The binder covers a broad, arginine-rich surface of bacterial adenylate kinase, made up of several helices, the loops between them and a few short strands. The binder is a 73-residue miniprotein with three helices. Every structure and outcome here comes from prediction, and nothing has been measured.

Target sequence: MNIVMVGPPGAGKGTQAKMLADRHGYLHLSPGDLLRQAVKDGTALGLEAKDYMDSGRLVPDDLIIELISDRMRKAGAVPGMILDGFPRTLRQAEALDEMLRELGQRLDVVVEVDLPEEEAVLRLTGRRVCRQCGANYHLLFKPPQRPDVCDACGGPLYQRSDDSEETARARLQVYGKETEPLISYYSAKGLTRDLDGRGSVQEVAERLERLLGLR

Starting binder sequence: ETFEEIFLYFKRNFAREYLRDFHYMFDMLDSLAEKGNEELAKEFLEYEEWMEEYMRKAYERIRRELEERERRQ

A model of the two together, with the target as the first chain:
Amino acid sequence: MNIVMVGPPGAGKGTQAKMLADRHGYLHLSPGDLLRQAVKDGTALGLEAKDYMDSGRLVPDDLIIELISDRMRKAGAVPGMILDGFPRTLRQAEALDEMLRELGQRLDVVVEVDLPEEEAVLRLTGRRVCRQCGANYHLLFKPPQRPDVCDACGGPLYQRSDDSEETARARLQVYGKETEPLISYYSAKGLTRDLDGRGSVQEVAERLERLLGLR
Amino acid sequence: ETFEEIFLYFKRNFAREYLRDFHYMFDMLDSLAEKGNEELAKEFLEYEEWMEEYMRKAYERIRRELEERERRQ
């Protein structure tokens, strides 16, 4: 089963994709991780990506598709893949469909994680990170014992620069505008399924498994 | 320039394709943060530094390109 996860920033779609992959043997693929790992490993694709990124140029969709295809060919016997954060545009969705067709495969389902905007903003803006050790906190859901002090190492906490309210809302607006035609494309093919993203990580994971017929 | 200033600059100046690349990286940061163990926390800091450097380079390139286009008009 080949799965695409779509959801607003703060929805936890990466966590859900990872959990599902770990439990059921799916190949979890995200463009950010693919790019980071390819650059780190110094592969031919990684060196090409590094050249684009070092010059501040947009990484081409074809390079992302090649990274995905390469990982799928190397994966061996797996029940399928979970794509997280790709595609994000109609053009990317069409390119993905063509690449899968060339592999003799197809997408089976597109899971849209639903989360109210104000809850997404709350999840993003409340996040804090230790500058020394990288431990993560949330002012409401996982608060530090002392304000602005890491429980693990005593270092200072900071807010990610992309978690300010203004930036968080801008990310949500970009997501909304990009996703509308993408969801319409997949819905016209009968591939879309809605997932309620509210509640605990475990509650959402159980809903996702039921939605996919894995429970 | 802060990451927020860079992000808003791209939004205001019609560089929406670069916002797509940044969203990939935000998703990875979110995933590393949610795992919450000490080793992945260190990886989070390394990835964030790499992402910020890429964004700075992208900002400088887009700013130069927009300034050049204005001079041609």

Each trial mutates the current lead, initially the starting binder, and is compared with it. Mutated residues always belong to the binder, and their contact partners to the target.

Problem: In helix 2, Y18 lies against target R57 and L58 and hydrogen-bonds to the G56 backbone, while D30 forms salt bridges with target R127 and R160. What does Y18V/D30Q do?

Solution: It ranks far worse and is dropped, with no reliable placement on the target. Valine lacks tyrosine's reach and hydroxyl, and glutamine lacks aspartate's charge, so either loss could be responsible.

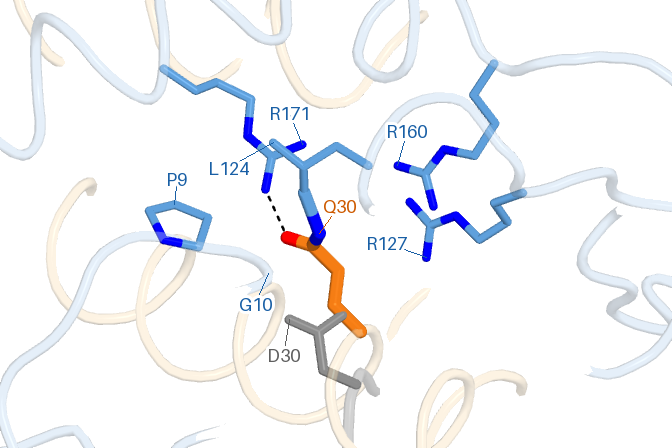
D30Q is shown near target R127, R160 and R171, with the old side chain gray, the new one orange and target residues blue. Each close-up shows one of several predicted models, with close polar atoms joined by dashes; some don't hold up in repeat predictions, and the text doesn't count them.

Problem: F3 in helix 1 rests on target S161 and D162. R20 in helix 2 pairs with target D61 and touches R88. How does F3N/R20Q fare?

Solution: The variant ranks far worse, and the current lead stays. Its pose is uncertain, perhaps because it gives up aromatic packing, a salt bridge or both.

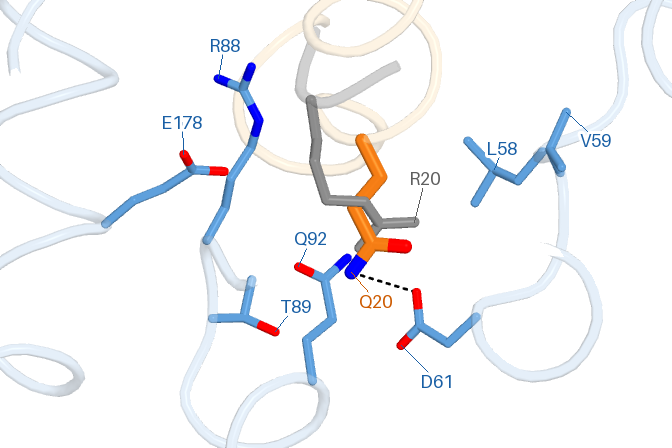
R20Q is shown with target D61, R88 and T89.

Problem: A33 in helix 2 touches target N136, and K57 in helix 3 forms a salt bridge with target D54. What follows from A33M/K57R?

Solution: The rank is about the same, so neither mutation is kept. Methionine reaches target R127 and V129 and adds a backbone hydrogen bond to N136, while arginine preserves the salt bridge. Packing lost by binder L19 and R20 may offset the gains.

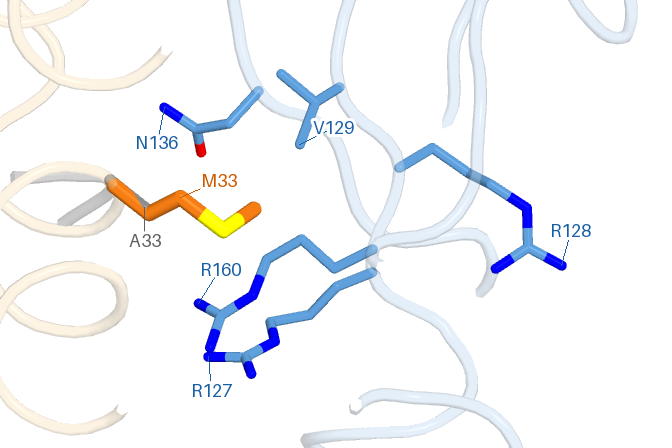
A33M is shown with target R127, V129 and N136.

Problem: R20 pairs with target D61, while R61 in helix 3 lies against target G56 and the similarly charged R57. What about R20E/R61Q?

Solution: This pair ranks far worse and is discarded, with no dependable pose. Glutamate may repel target D61, though the effect of R61Q cannot be separated out.

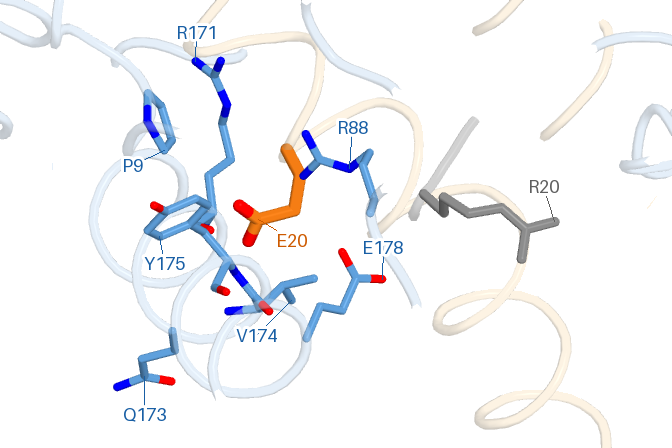
R20E is overlaid on the earlier pose, near target R88, R171 and E178.

Problem: In helix 3, E43 forms a salt bridge with target R36, and E48 hydrogen-bonds to target Y158. Where does E43V/E48D rank?

Solution: It ranks worse, leaving the current lead in place, and its position on the target is unclear. Valine cannot form the salt bridge, and the shorter aspartate may fall short of the tyrosine.

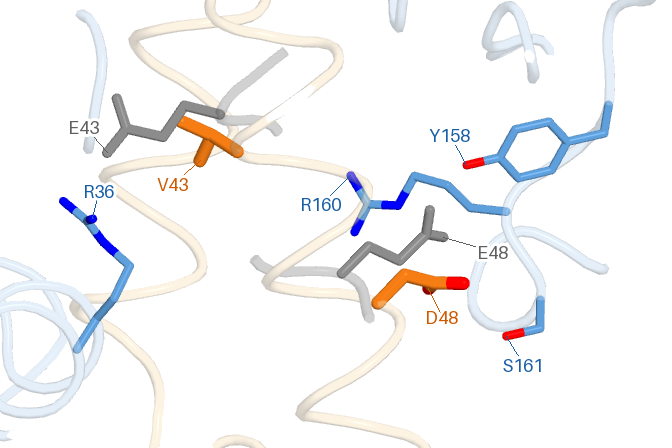
E43V and E48D are overlaid on the earlier pose, with target R36 and Y158.

Problem: E17 in helix 2 touches target L58, and A41 in helix 3 sits against target G134. What happens with E17M/A41L?

Solution: The design ranks far worse and is set aside. There is no trustworthy pose to explain why. Leucine may crowd the target loop that alanine approaches closely, but E17M could also contribute.

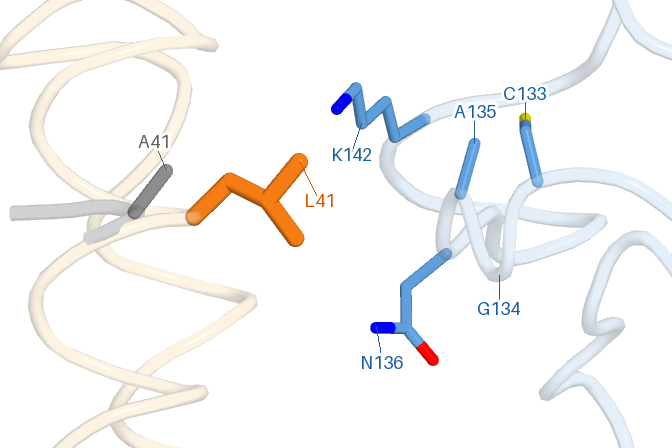
A41L is shown beside target C133, G134 and A135.

Problem: E4 in helix 1 hydrogen-bonds to target S164 near the acidic E166. K35 in helix 2 touches target K18. How does E4S/K35E compare?

Solution: It ranks better and becomes the current lead. Serine hydrogen-bonds to target T167 and makes a backbone hydrogen bond with S161, while glutamate forms a salt bridge with target K18. Each mutation removes a pairing of like charges, so either or both may help.

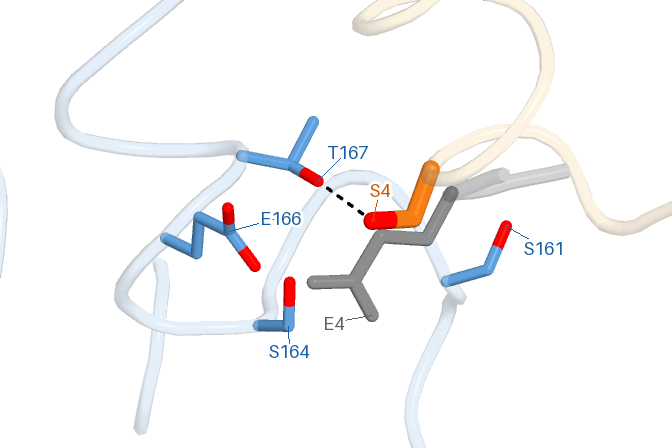
E4S is shown with target S161, S164, E166 and T167.

Problem: K11 in helix 1 lies along target A170 and V174 and hydrogen-bonds to Q173. L29 in helix 2 leans on target R160. What does K11S/L29D do?

Solution: The result ranks far worse and is not kept. The binder shifts, with serine only grazing target A170 and aspartate scarcely reaching G10 and R127. Both replacements offer less hydrocarbon surface, which probably loosens the fit.

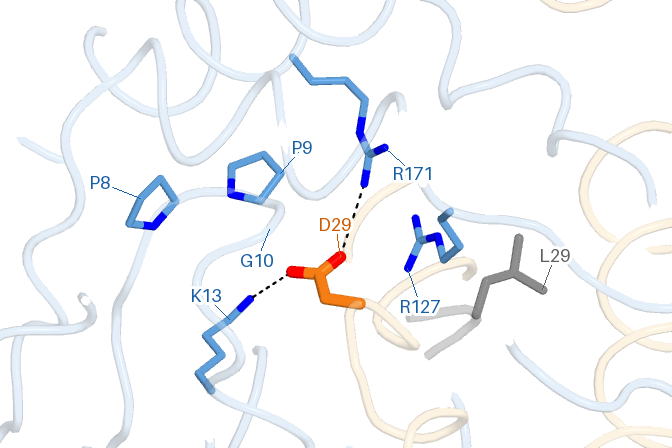
L29D is shown near target G10, K13 and R127, with the old binder overlaid on the new pose.

Problem: S4 hydrogen-bonds to target S161 and T167. What is the effect of S4K alone?

Solution: Lysine ranks far worse, so serine stays. A salt bridge forms with target E166, but serine's hydrogen bonds disappear, as does the backbone bond from binder F3 to target S161. This site seems to suit a small polar residue more than a long one of either charge.

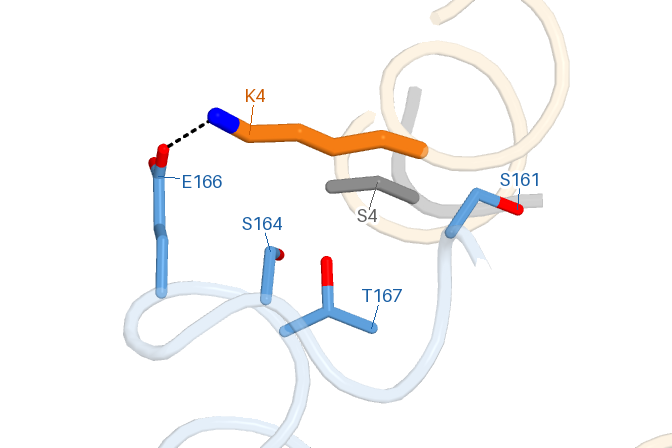
S4K is shown with target S161, E166 and T167.

Problem: E34 in helix 2 hydrogen-bonds to the side chain and backbone of target T15, while E46 in helix 3 has no consistent partner. How does E34R/E46D fare?

Solution: It ranks far worse and is rejected, with no convincing placement. Arginine cannot accept hydrogen bonds as glutamate does, which is a plausible cause, although E46D could also weaken its helix.

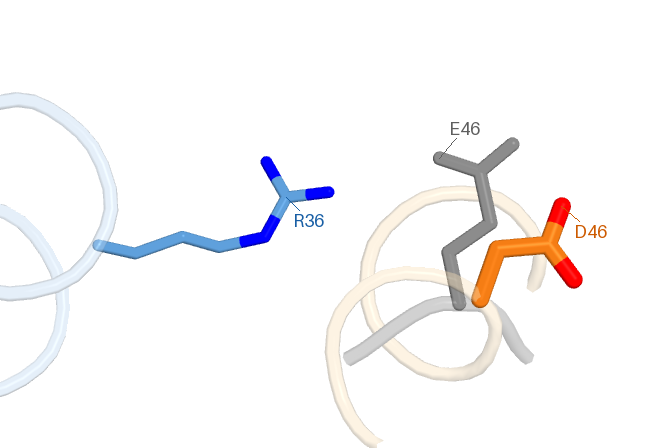
E46D is overlaid on the earlier pose, near target R36.

Problem: M28 in helix 2 rests against target G32 and D33. What comes of M28Y?

Solution: Tyrosine ranks better and joins the current lead. It keeps both contacts and adds a hydrogen bond to target D33. That bond likely explains the gain, which comes even though binder E35 loses its salt bridge and binder S4 its backbone bond.

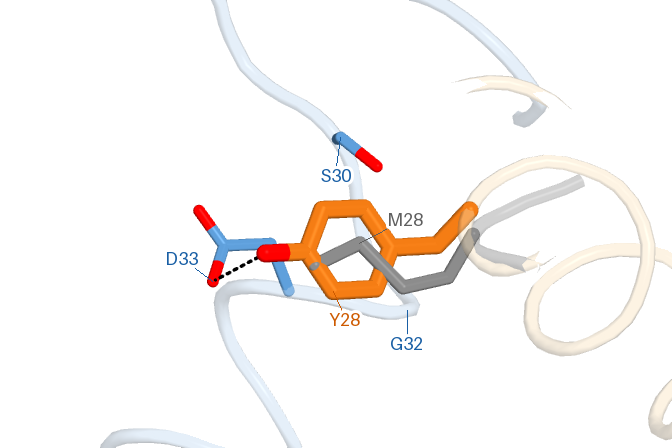
M28Y is shown with target S30, G32 and D33.

Problem: Y28 now hydrogen-bonds to target D33. Y54 in helix 3 touches target M53 and hydrogen-bonds to the R57 backbone. What about Y28N/Y54I?

Solution: The variant ranks far worse, and both tyrosines stay. Asparagine still touches target G32 and D33, and isoleucine still meets M53, but both hydrogen bonds are gone. A hydroxyl held out on a ring probably matters at one or both sites.

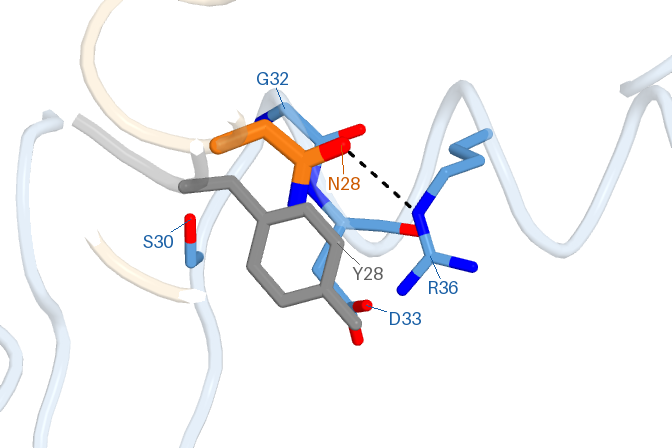
Y28N is shown with target G32, D33 and R36.

Problem: D30 now forms salt bridges with target R127, R160 and R171, and L45 in helix 3 covers target C133 and G134. Where does D30W/L45S rank?

Solution: It ranks far worse than the current lead and is dropped. Tryptophan lies against target L124 and R127 without any salt bridge, and serine makes no lasting contact. Leaving three arginines without this acidic partner is probably costly, and the missing leucine may add to the damage.

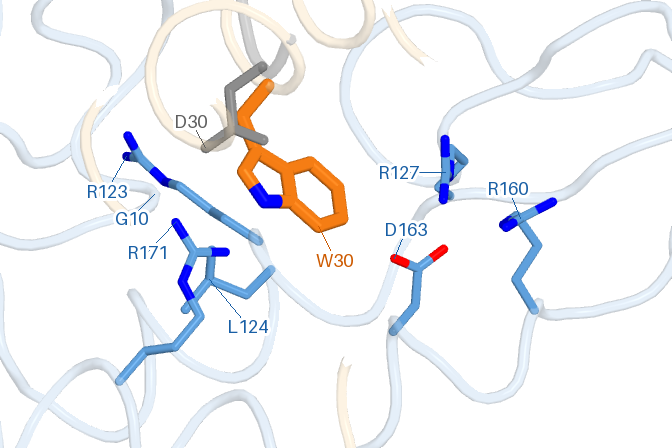
D30W is shown among target L124, R127, R160 and R171.

Problem: E35 touches target K18. Y47 in helix 3 lies against target G32 and R36 and hydrogen-bonds to the G32 backbone. What does E35D/Y47Q bring?

Solution: This pair ranks far worse and is not carried forward. Aspartate forms a salt bridge with target K18, but glutamine only brushes R36. Losing the tyrosine's packing and hydrogen bond may outweigh the new charge pair.

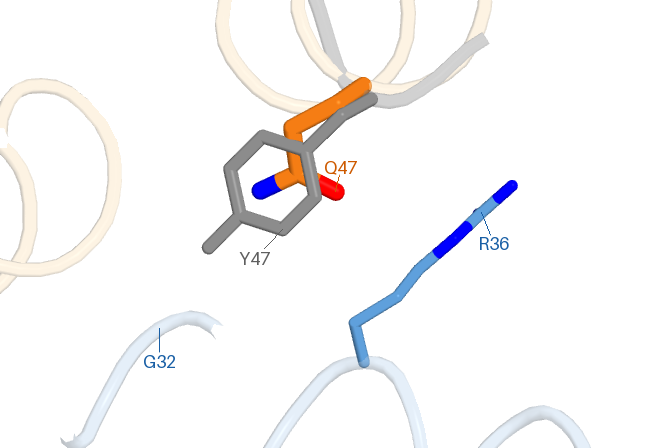
Y47Q is shown with target G32 and R36.

Problem: F7 in helix 1 lies across target T167, A170, R171 and V174. H23 in helix 2 presses against target R88 and hydrogen-bonds to it. How does F7Y/H23N compare?

Solution: The design ranks better and takes over as the current lead. Tyrosine keeps the same partners, and asparagine makes a backbone hydrogen bond with target R88. Binder S4 regains its backbone bond to target S161, and binder D21 its packing against target V59. These adjustments may help, but the contacts single out neither mutation.

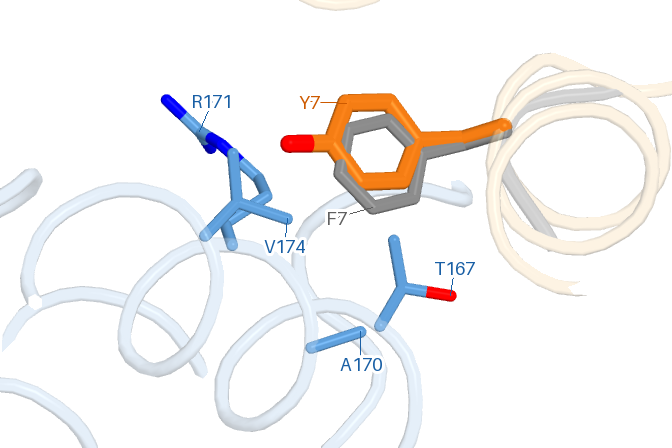
F7Y is shown with target T167, A170, R171 and V174.

Problem: Y24 in helix 2 nestles among target P31, I64, F86 and R88 and hydrogen-bonds to Q92. What happens with Y24I?

Solution: The rank is essentially unchanged, and tyrosine is retained. Isoleucine keeps only target P31 and R88 as partners. The contacts do not explain this tolerance, though a nonpolar side chain against those two may be enough.

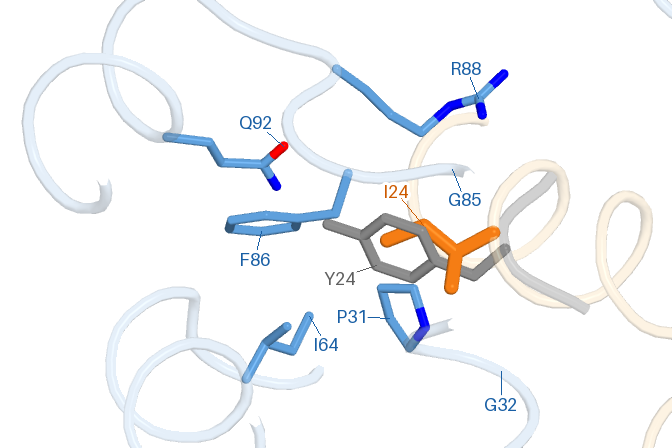
Y24I is shown with target P31, I64, F86, R88 and Q92.

The best design overall carries E4S/F7Y/H23N/M28Y/K35E. It ranks far better than the start, and its interface is predicted with confidence.

Final binder sequence: ETFSEIYLYFKRNFAREYLRDFNYMFDYLDSLAEEGNEELAKEFLEYEEWMEEYMRKAYERIRRELEERERRQ

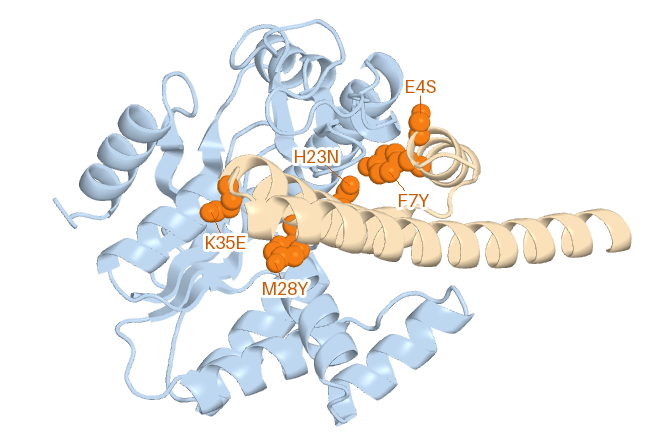
The whole final complex is shown with the target pale blue, the binder pale orange and the side chains that differ from the start as orange spheres.

Against this target, the predictions favor a binder whose helix 2 carries much of the interface through acidic side chains: D30 among target R127, R160 and R171, E34 at target T15, and E35 near target K18. On the same helix they favor tyrosine at 28, hydrogen-bonded to target D33, while position 24 accepts tyrosine or isoleucine. Helix 1 does best with a small serine at 4 and an aromatic ring at 7, where tyrosine is favored together with N23. Helix 3 contributes Y47 and Y54, which combine packing with hydrogen bonds to the target backbone.

The predictions disfavor lysine at binder position 4, despite its salt bridge. On the less direct evidence of paired mutations, they also argue against replacing binder R20, D30 or E34, shortening K11, trading L29 or L45 for small polar residues, enlarging A41, or removing the tyrosines at 18, 47 and 54.